Designing a minibinder for an ARM-repeat protein from Timema

The site on this ARMC5-like ARM-repeats domain-containing protein poses a problem of mixed chemistry. Its helices present nonpolar side chains alongside serines, an asparagine and arginines. A binder must cover the oily patches while leaving the polar groups with partners or access to water.

Target sequence: MSNSGDVSDEVATVLRTLKSTSSSKLYKVLVKLRSLLGGSRDGLCVVESLLQDSESLKEVLKCLEQTNEKLIDVALSLLGQCCYMKEDIRLKVCEYGVIPPLVVILRNMTRDCVLCRASRLVGNLAQTPSVAQQLHSAEIVAPLVTILGTKNTSNSTILMTIRALSWYISAQGYDMFQRITSMPSSGS

Starting binder, 64 residues: MIEIFEELIVKFLKSLNGDMLEKLFNPDDGDDDDDEELVKFVKKIRKEVKIILSGDGDIEEFIK

Folding the sequences together gives this model.
Amino acid sequence: MSNSGDVSDEVATVLRTLKSTSSSKLYKVLVKLRSLLGGSRDGLCVVESLLQDSESLKEVLKCLEQTNEKLIDVALSLLGQCCYMKEDIRLKVCEYGVIPPLVVILRNMTRDCVLCRASRLVGNLAQTPSVAQQLHSAEIVAPLVTILGTKNTSNSTILMTIRALSWYISAQGYDMFQRITSMPSSGS
Amino acid sequence: MIEIFEELIVKFLKSLNGDMLEKLFNPDDGDDDDDEELVKFVKKIRKEVKIILSGDGDIEEFIK
Repeated sequence: MSNSGDVSDEVATVLRTLKSTSSSKLYKVLVKLRSLLGGSRDGLCVVESLLQDSESLKEVLKCLEQTNEKLIDVALSLLGQCCYMKEDIRLKVCEYGVIPPLVVILRNMTRDCVLCRASRLVGNLAQTPSVAQQLHSAEIVAPLVTILGTKNTSNSTILMTIRALSWYISAQGYDMFQRITSMPSSGS
Repeated sequence: MIEIFEELIVKFLKSLNGDMLEKLFNPDDGDDDDDEELVKFVKKIRKEVKIILSGDGDIEEFIK
């Protein structure tokens, strides 16, 4: 579980580099880590390695506070996929403070692809009710609604924002969401 | 206003069949391709959200 055999050496090397690299090279390191996460047999190894290496996970989260949009974008992509794959990492990133910078991104950034990935991350986080409560306390609904009403928002961003609101709503009222999902089986 | 969007979201989700719900909640990893059915869904959402935010329509009537 914490080690997936032969690929774990490559992940460990990338995580060591992540912790030792100056900010100017962080983008390339995160791109490599994101690529490993998308490998058919490597993805869970990446998630488990981040769960075991709090300092690496904290370095990824610090990228959300940078001004470099490409760095923010790849960090959101990485975190979004990790949180999609495992509930435990949703809990960890919230413990380490993912929600405040995520709210700042949603309120202040205008790059559509960044908003799409931020909305996807919100939706993945909201699948866990205790995290959805933290999102509620951070007033996450307002920036999501603003995104829905913003001119020229892409179809993908609209869909991810609706998905995020749907998971958020589910955490607030199980009876309503269960009625929605009971018609079709979707792995609720 | 936020409560109205919650009701709107539930109304829209109820209009989707099971295949469309699956696609919405389990999108392809890193893929930004739009399904034709989901594109129609998004177009409907854009129209209704525009009405709500502009104040052109009765929000209570729209939710009914």

All structures and binding outcomes here are computed, and none has been measured experimentally. Each trial alters the current lead, initially the starting design, and is compared with it. Changes always refer to the binder, and residues numbered above 100 belong to the target.

Trial 1. What does Arg46Tyr/Leu53Ala do in the binder's third helix? Arg46 hydrogen-bonds to Asn155 and the Thr153 backbone, while Leu53 rests against Gly149. Prediction: The variant scores below the starting design and is set aside. It has no reliable placement on the target, so new contacts cannot be read. Losing arginine's hydrogen bonds or leucine's bulk could be responsible.

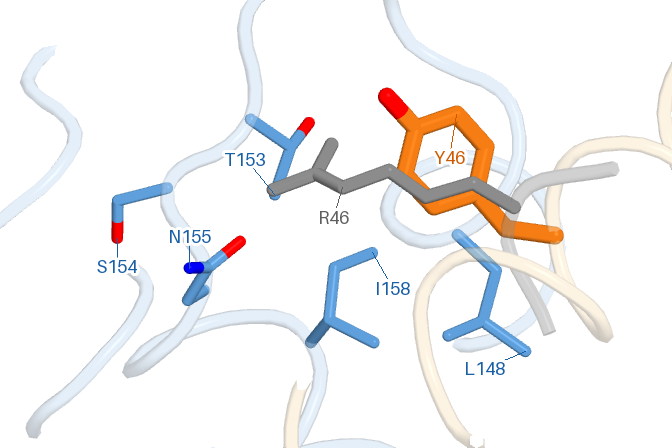
Arg46Tyr overlaid on the starting pose near Thr153 and Asn155, with the old side chain gray, the new one orange and target residues blue. Throughout, dashed lines are the polar contacts of just the one model drawn; the text counts only contacts that most of the models share.

Trial 2. How does the same helix respond to Val49Lys/Leu53Lys? Val49 touches Leu148, and Leu53 touches Gly149. Prediction: Predicted affinity falls sharply, and the starting design stays. The binder's position becomes uncertain. Lysine is costly to strip of water, so two new charges probably suit this nonpolar patch poorly.

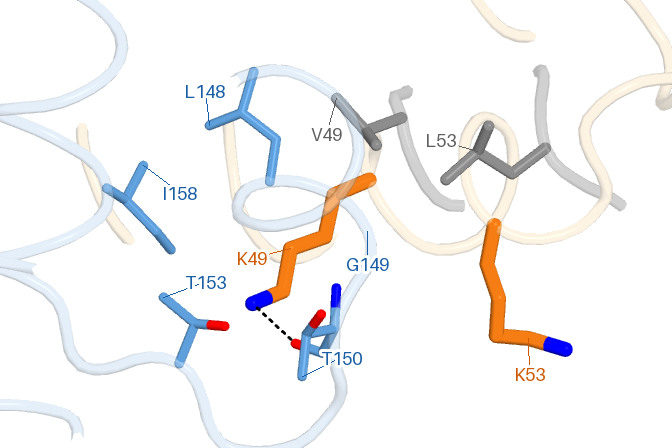
Val49Lys/Leu53Lys beside Leu148 and Gly149.

Trial 3. What follows from Lys14Ala/Asp32Glu? Lys14, in the first helix, grazes Ile180, and the loop residue Asp32 only brushes Ser156. Prediction: The pair is predicted to be advantageous and gives a new lead. Neither replacement keeps a steady hold on the target, so the contacts do not explain the gain.

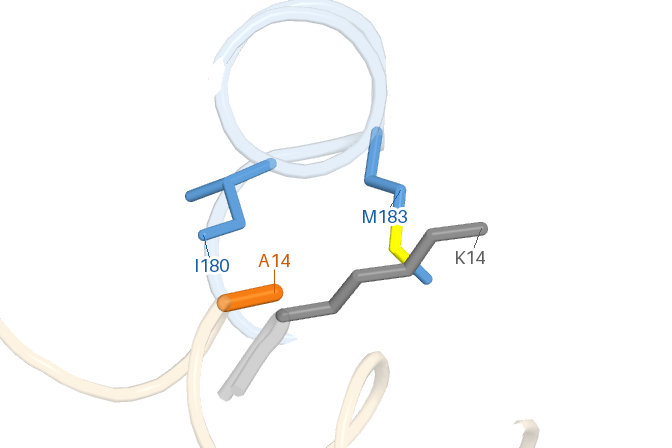
Lys14Ala near Ile180 and Met183.

Trial 4. What is the effect of Pro27Ala/Val42Ile? Pro27, in the loop, lies against Met160 and Arg163, while Val42, in the third helix, meets Asn155, Ile158 and Leu159. Prediction: This variant scores above the current lead and replaces it. The binder shifts on the target. Ala27 touches Leu159 and makes a backbone hydrogen bond to Arg163, Ile42 keeps valine's partners, and the Phe25 backbone gains a bond to Trp167. A less constrained loop or a fuller fit at position 42 may help, but the two cannot be separated.

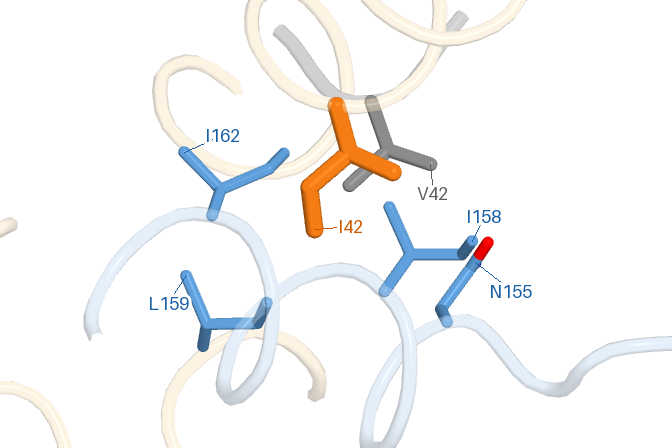
Val42Ile among Asn155, Ile158, Leu159 and Ile162.

Trial 5. What does Arg46Tyr do alone? In the current lead, Arg46 bonds to the Thr153 backbone and leans on Ile158. Prediction: The change is predicted to strengthen binding and is kept. Tyr46 contacts Leu148, Thr153 and Ile158 and hydrogen-bonds to the Thr150 backbone, although the binder's loop loses its bonds to Ser156. A ring tipped with a hydroxyl plausibly suits this partly oily, partly polar spot. The result casts suspicion on Leu53Ala in trial 1, though the lead has changed since then.

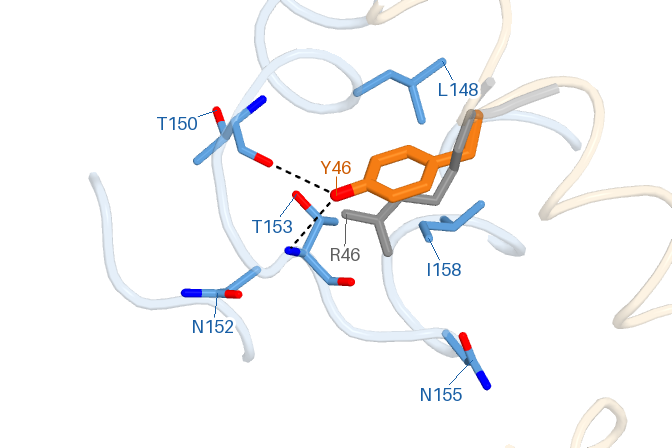
Arg46Tyr near Leu148, Thr150, Thr153 and Ile158.

Trial 6. How does Phe5Asn/Leu24Phe fare? Phe5, in the first helix, covers Val145, and Leu24, in the second, touches Ile162 and Arg163. Prediction: A large predicted loss rules the pair out, and no dependable pose emerges. Asparagine is a small, polar substitute for a ring against valine, and phenylalanine may crowd leucine's space. Either could account for the result.

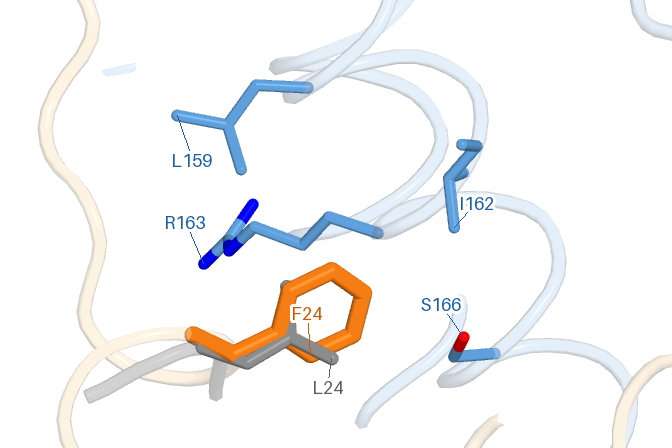
Leu24Phe near Ile162 and Arg163.

Trial 7. What happens with Glu6Ile/Leu24Ile? Glu6 lies against Val141 and Ile169, and Leu24 against Ile162 and Arg163. Prediction: The variant scores far below the current lead and is dropped. Its binding geometry is unresolved. Isoleucine branches closer to the backbone than leucine and may fit differently despite being the same size, while position 6 may need its polar tip.

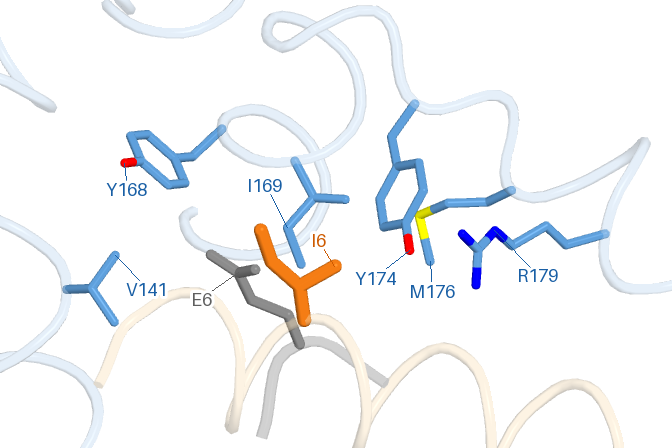
Glu6Ile near Val141, Tyr168 and Ile169.

Trial 8. What comes of Val10His/Phe25Lys? Val10 touches Met176 and Phe177. Phe25 rests on Ser166, Trp167 and Ser170, with backbone hydrogen bonds to Arg163 and Trp167. Prediction: The pair is predicted to weaken binding, so the lead stands. His10 contacts Ile169 instead. Lys25 retains the backbone bonds but packs only against Trp167, suggesting that a flexible chain covers this surface less well than a ring.

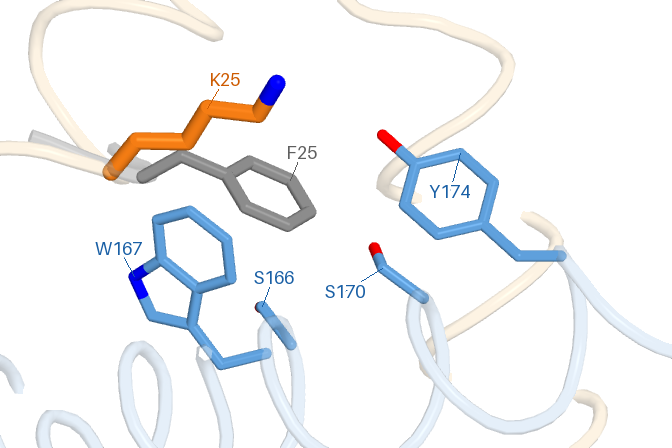
Phe25Lys beside Ser166, Trp167 and Ser170.

Trial 9. What does Glu7Asn/Lys11Arg/Ile45Val/Tyr46Arg do? Glu7 and Lys11 have no lasting target contact. Ile45 touches Ile162, and Tyr46 meets Leu148, Thr150, Thr153 and Ile158. Prediction: Predicted affinity rises, and all four changes carry forward. Asn7 reaches Ile180, which Arg11 just skims. Val45 contacts Leu148, Ile158 and Ile162, Arg46 bonds to Asn155 and the Thr153 backbone, and the Gly30 backbone regains its bond to Ser156. The third helix may sit more snugly, but no single change earns the credit, and arginine is not shown to beat tyrosine.

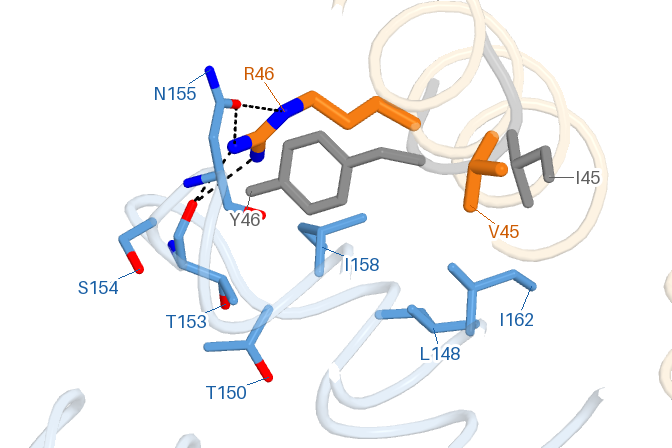
Ile45Val/Tyr46Arg among Leu148, Thr153, Asn155, Ile158 and Ile162.

Trial 10. How does the design take Ala14Ser/Met20Glu/Asp28Asn/Asp29Ser? Ala14 and Met20 make no consistent target contact. In the loop, Asp28 forms a salt bridge with Arg120, and Asp29 touches Cys116 and Met160. Prediction: The set is predicted to be very damaging and is discarded. Asn28 has only faint contact with Arg120 and Met160, Ser29 keeps just Met160, and Gly30 and Glu32 lose bonds to Ser156. Ser14 grazes Ile180, and Glu20 has no steady partner. Removing negative charge opposite an arginine is a likely, though unisolated, cause.

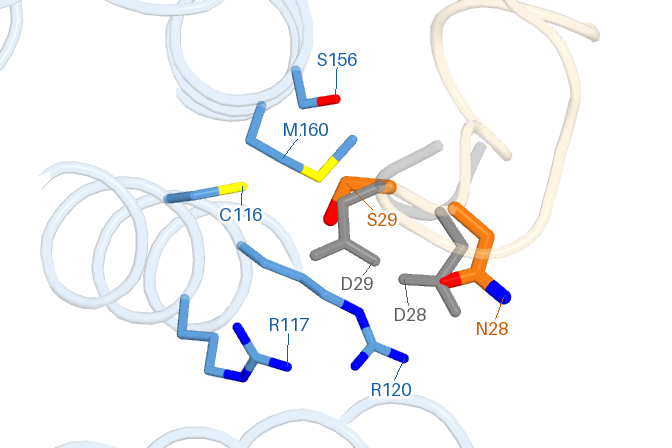
Asp28Asn/Asp29Ser near Cys116, Arg120 and Met160.

Trial 11. What results from Val10His/Gly30Pro? Val10 now touches Met176, Phe177 and Ile180, and the Gly30 backbone bonds to Ser156. Prediction: Predicted affinity drops steeply, leaving the lead in place. The variant cannot be positioned with confidence. Proline lacks a backbone NH and restricts the chain's shape, so it may disrupt the loop at Ser156, although His10 could also contribute.

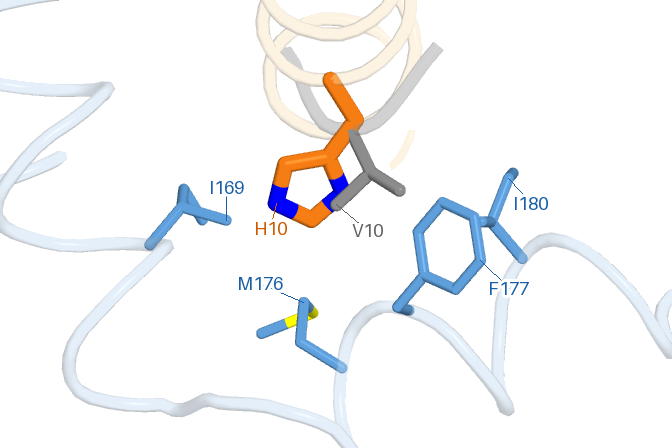
Val10His overlaid on the current lead's pose near Met176, Phe177 and Ile180.

Trial 12. What about Val10Ile/Arg11Leu/Leu24Met/Val49Lys? Val10 meets Met176, Phe177 and Ile180, while Arg11 scarcely reaches Ile180. Leu24 touches Arg163, and Val49 touches Leu148. Prediction: The variant scores well below the current lead and is not kept. With no trustworthy pose, the cause is open. It does repeat two features of earlier large losses: replacing Leu24 and putting lysine opposite Leu148.

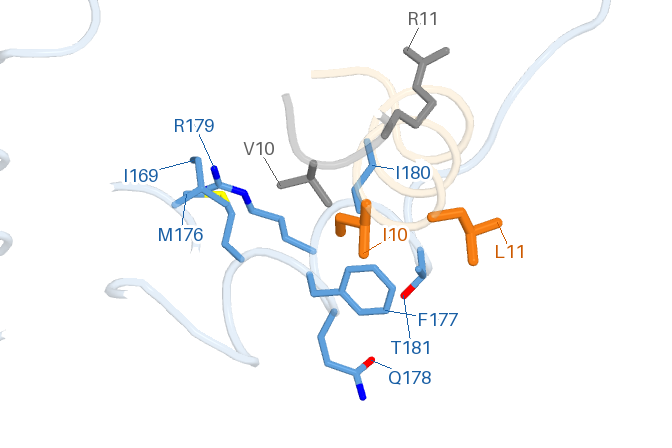
Val10Ile/Arg11Leu overlaid on the current lead's pose near Met176, Phe177 and Ile180.

Trial 13. How does Ile2Arg/Val10His alter the first helix? Ile2 lies against Val141 and Ala142, and Val10 against Met176, Phe177 and Ile180. Prediction: A predicted gain makes this the current lead. Arg2 contacts His136 and Val141, His10 touches Ile169, and Glu6 gains a hydrogen bond to Tyr168. Arginine's long stem can cover a valine while its charge stays in water, which may help. Histidine is acceptable at position 10 in this setting, pointing toward Phe25Lys and Gly30Pro as the liabilities in trials 8 and 11.

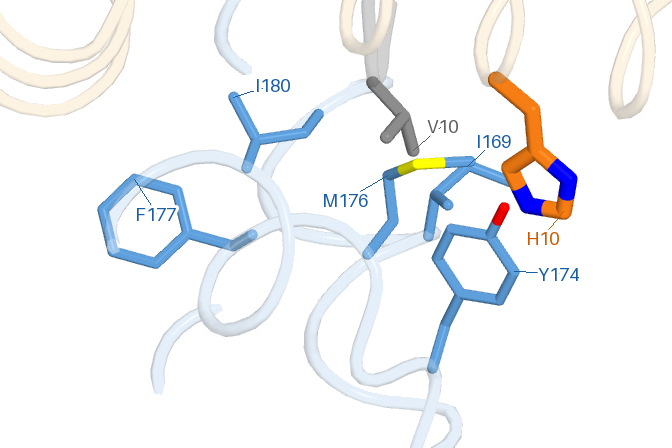
Val10His near Ile169, Met176 and Phe177.

Trial 14. What is the consequence of Ile9Val/Phe25Lys? Ile9 contacts Leu165 and Ile169. Phe25 covers Ser166, Trp167 and Ser170, its backbone bonded to Arg163 and Trp167. Prediction: The pair is predicted to weaken binding greatly and is rejected. Val9 reaches only Leu165, and Arg2 loses His136 and Val141. Lys25 keeps the backbone bonds, touches Ser166 and Trp167, and hydrogen-bonds to Ser170. That new bond apparently cannot offset the lost nonpolar bulk.

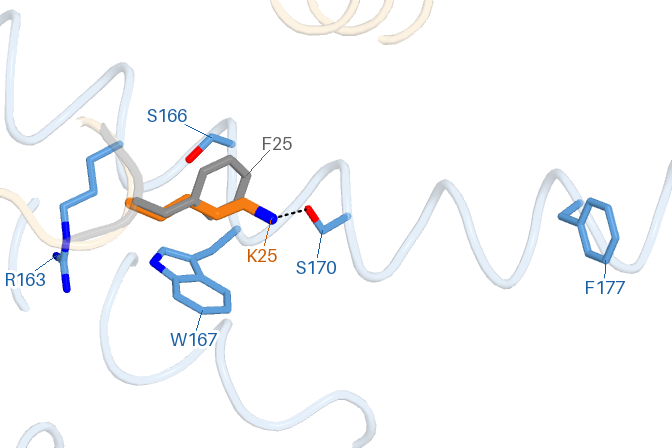
Phe25Lys near Arg163, Ser166, Trp167 and Ser170.

Trial 15. Where does Phe25Lys/Asp28Gly take the design? Phe25 has the same partners as before, and Asp28 pairs with Arg120. Prediction: Predicted affinity falls a long way, and the lead is unchanged. Lys25 keeps its backbone bonds and touches Trp167 and Phe177, but Gly28 hardly meets Arg120 or Met160. The His10 contact with Ile169 and the Gly30 bond to Ser156 disappear. Giving up both the ring and the salt bridge probably explains the loss.

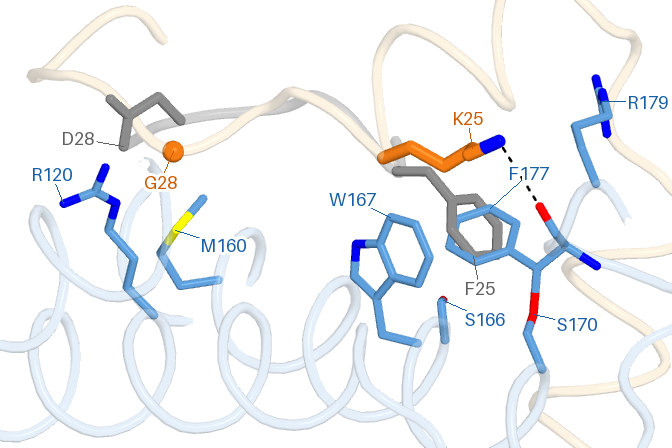
Phe25Lys/Asp28Gly near Arg120, Met160, Trp167 and Phe177.

The best design overall comes from trial 13. It scores far above the start, has a confidently modelled interface, and carries Ile2Arg/Glu7Asn/Val10His/Lys11Arg/Lys14Ala/Pro27Ala/Asp32Glu/Val42Ile/Ile45Val.

Final sequence: MREIFENLIHRFLASLNGDMLEKLFNADDGDEDDDEELVKFIKKVRKEVKIILSGDGDIEEFIK

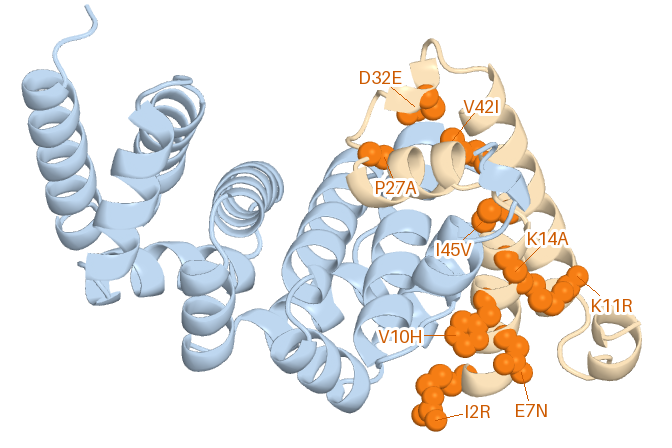
The final complex, with the target pale blue, the binder pale orange and side chains that differ from the start as orange spheres.

For this target, the predictions favor broad nonpolar cover with polar anchors at its edges. In the first helix, Phe5 and Ile9 cover Val145, Leu165 and Ile169, while Glu6 bonds to Tyr168. In the second, the favored residues are leucine at 24, against Arg163, and an aromatic ring at 25, against Trp167. In the third, aliphatic residues at 38, 42, 45, 49 and 53 follow the surface from Leu159 and Ile162 to Leu148 and Gly149. Position 46 accommodates arginine or tyrosine, each combining packing with hydrogen bonds.

In the loop, the predictions favor an acid at 28 facing Arg120, with Ala27 bonding to Arg163 and Gly30 and Glu32 to Ser156. They argue against lysine at 25, 49 or 53, proline at 30, replacing Leu24, removing the charge at 28, and shrinking Phe5, Ile9 or Leu53. These warnings all come from combined changes, so those that recur, at positions 24, 25, 28, 49 and 53, deserve the most weight.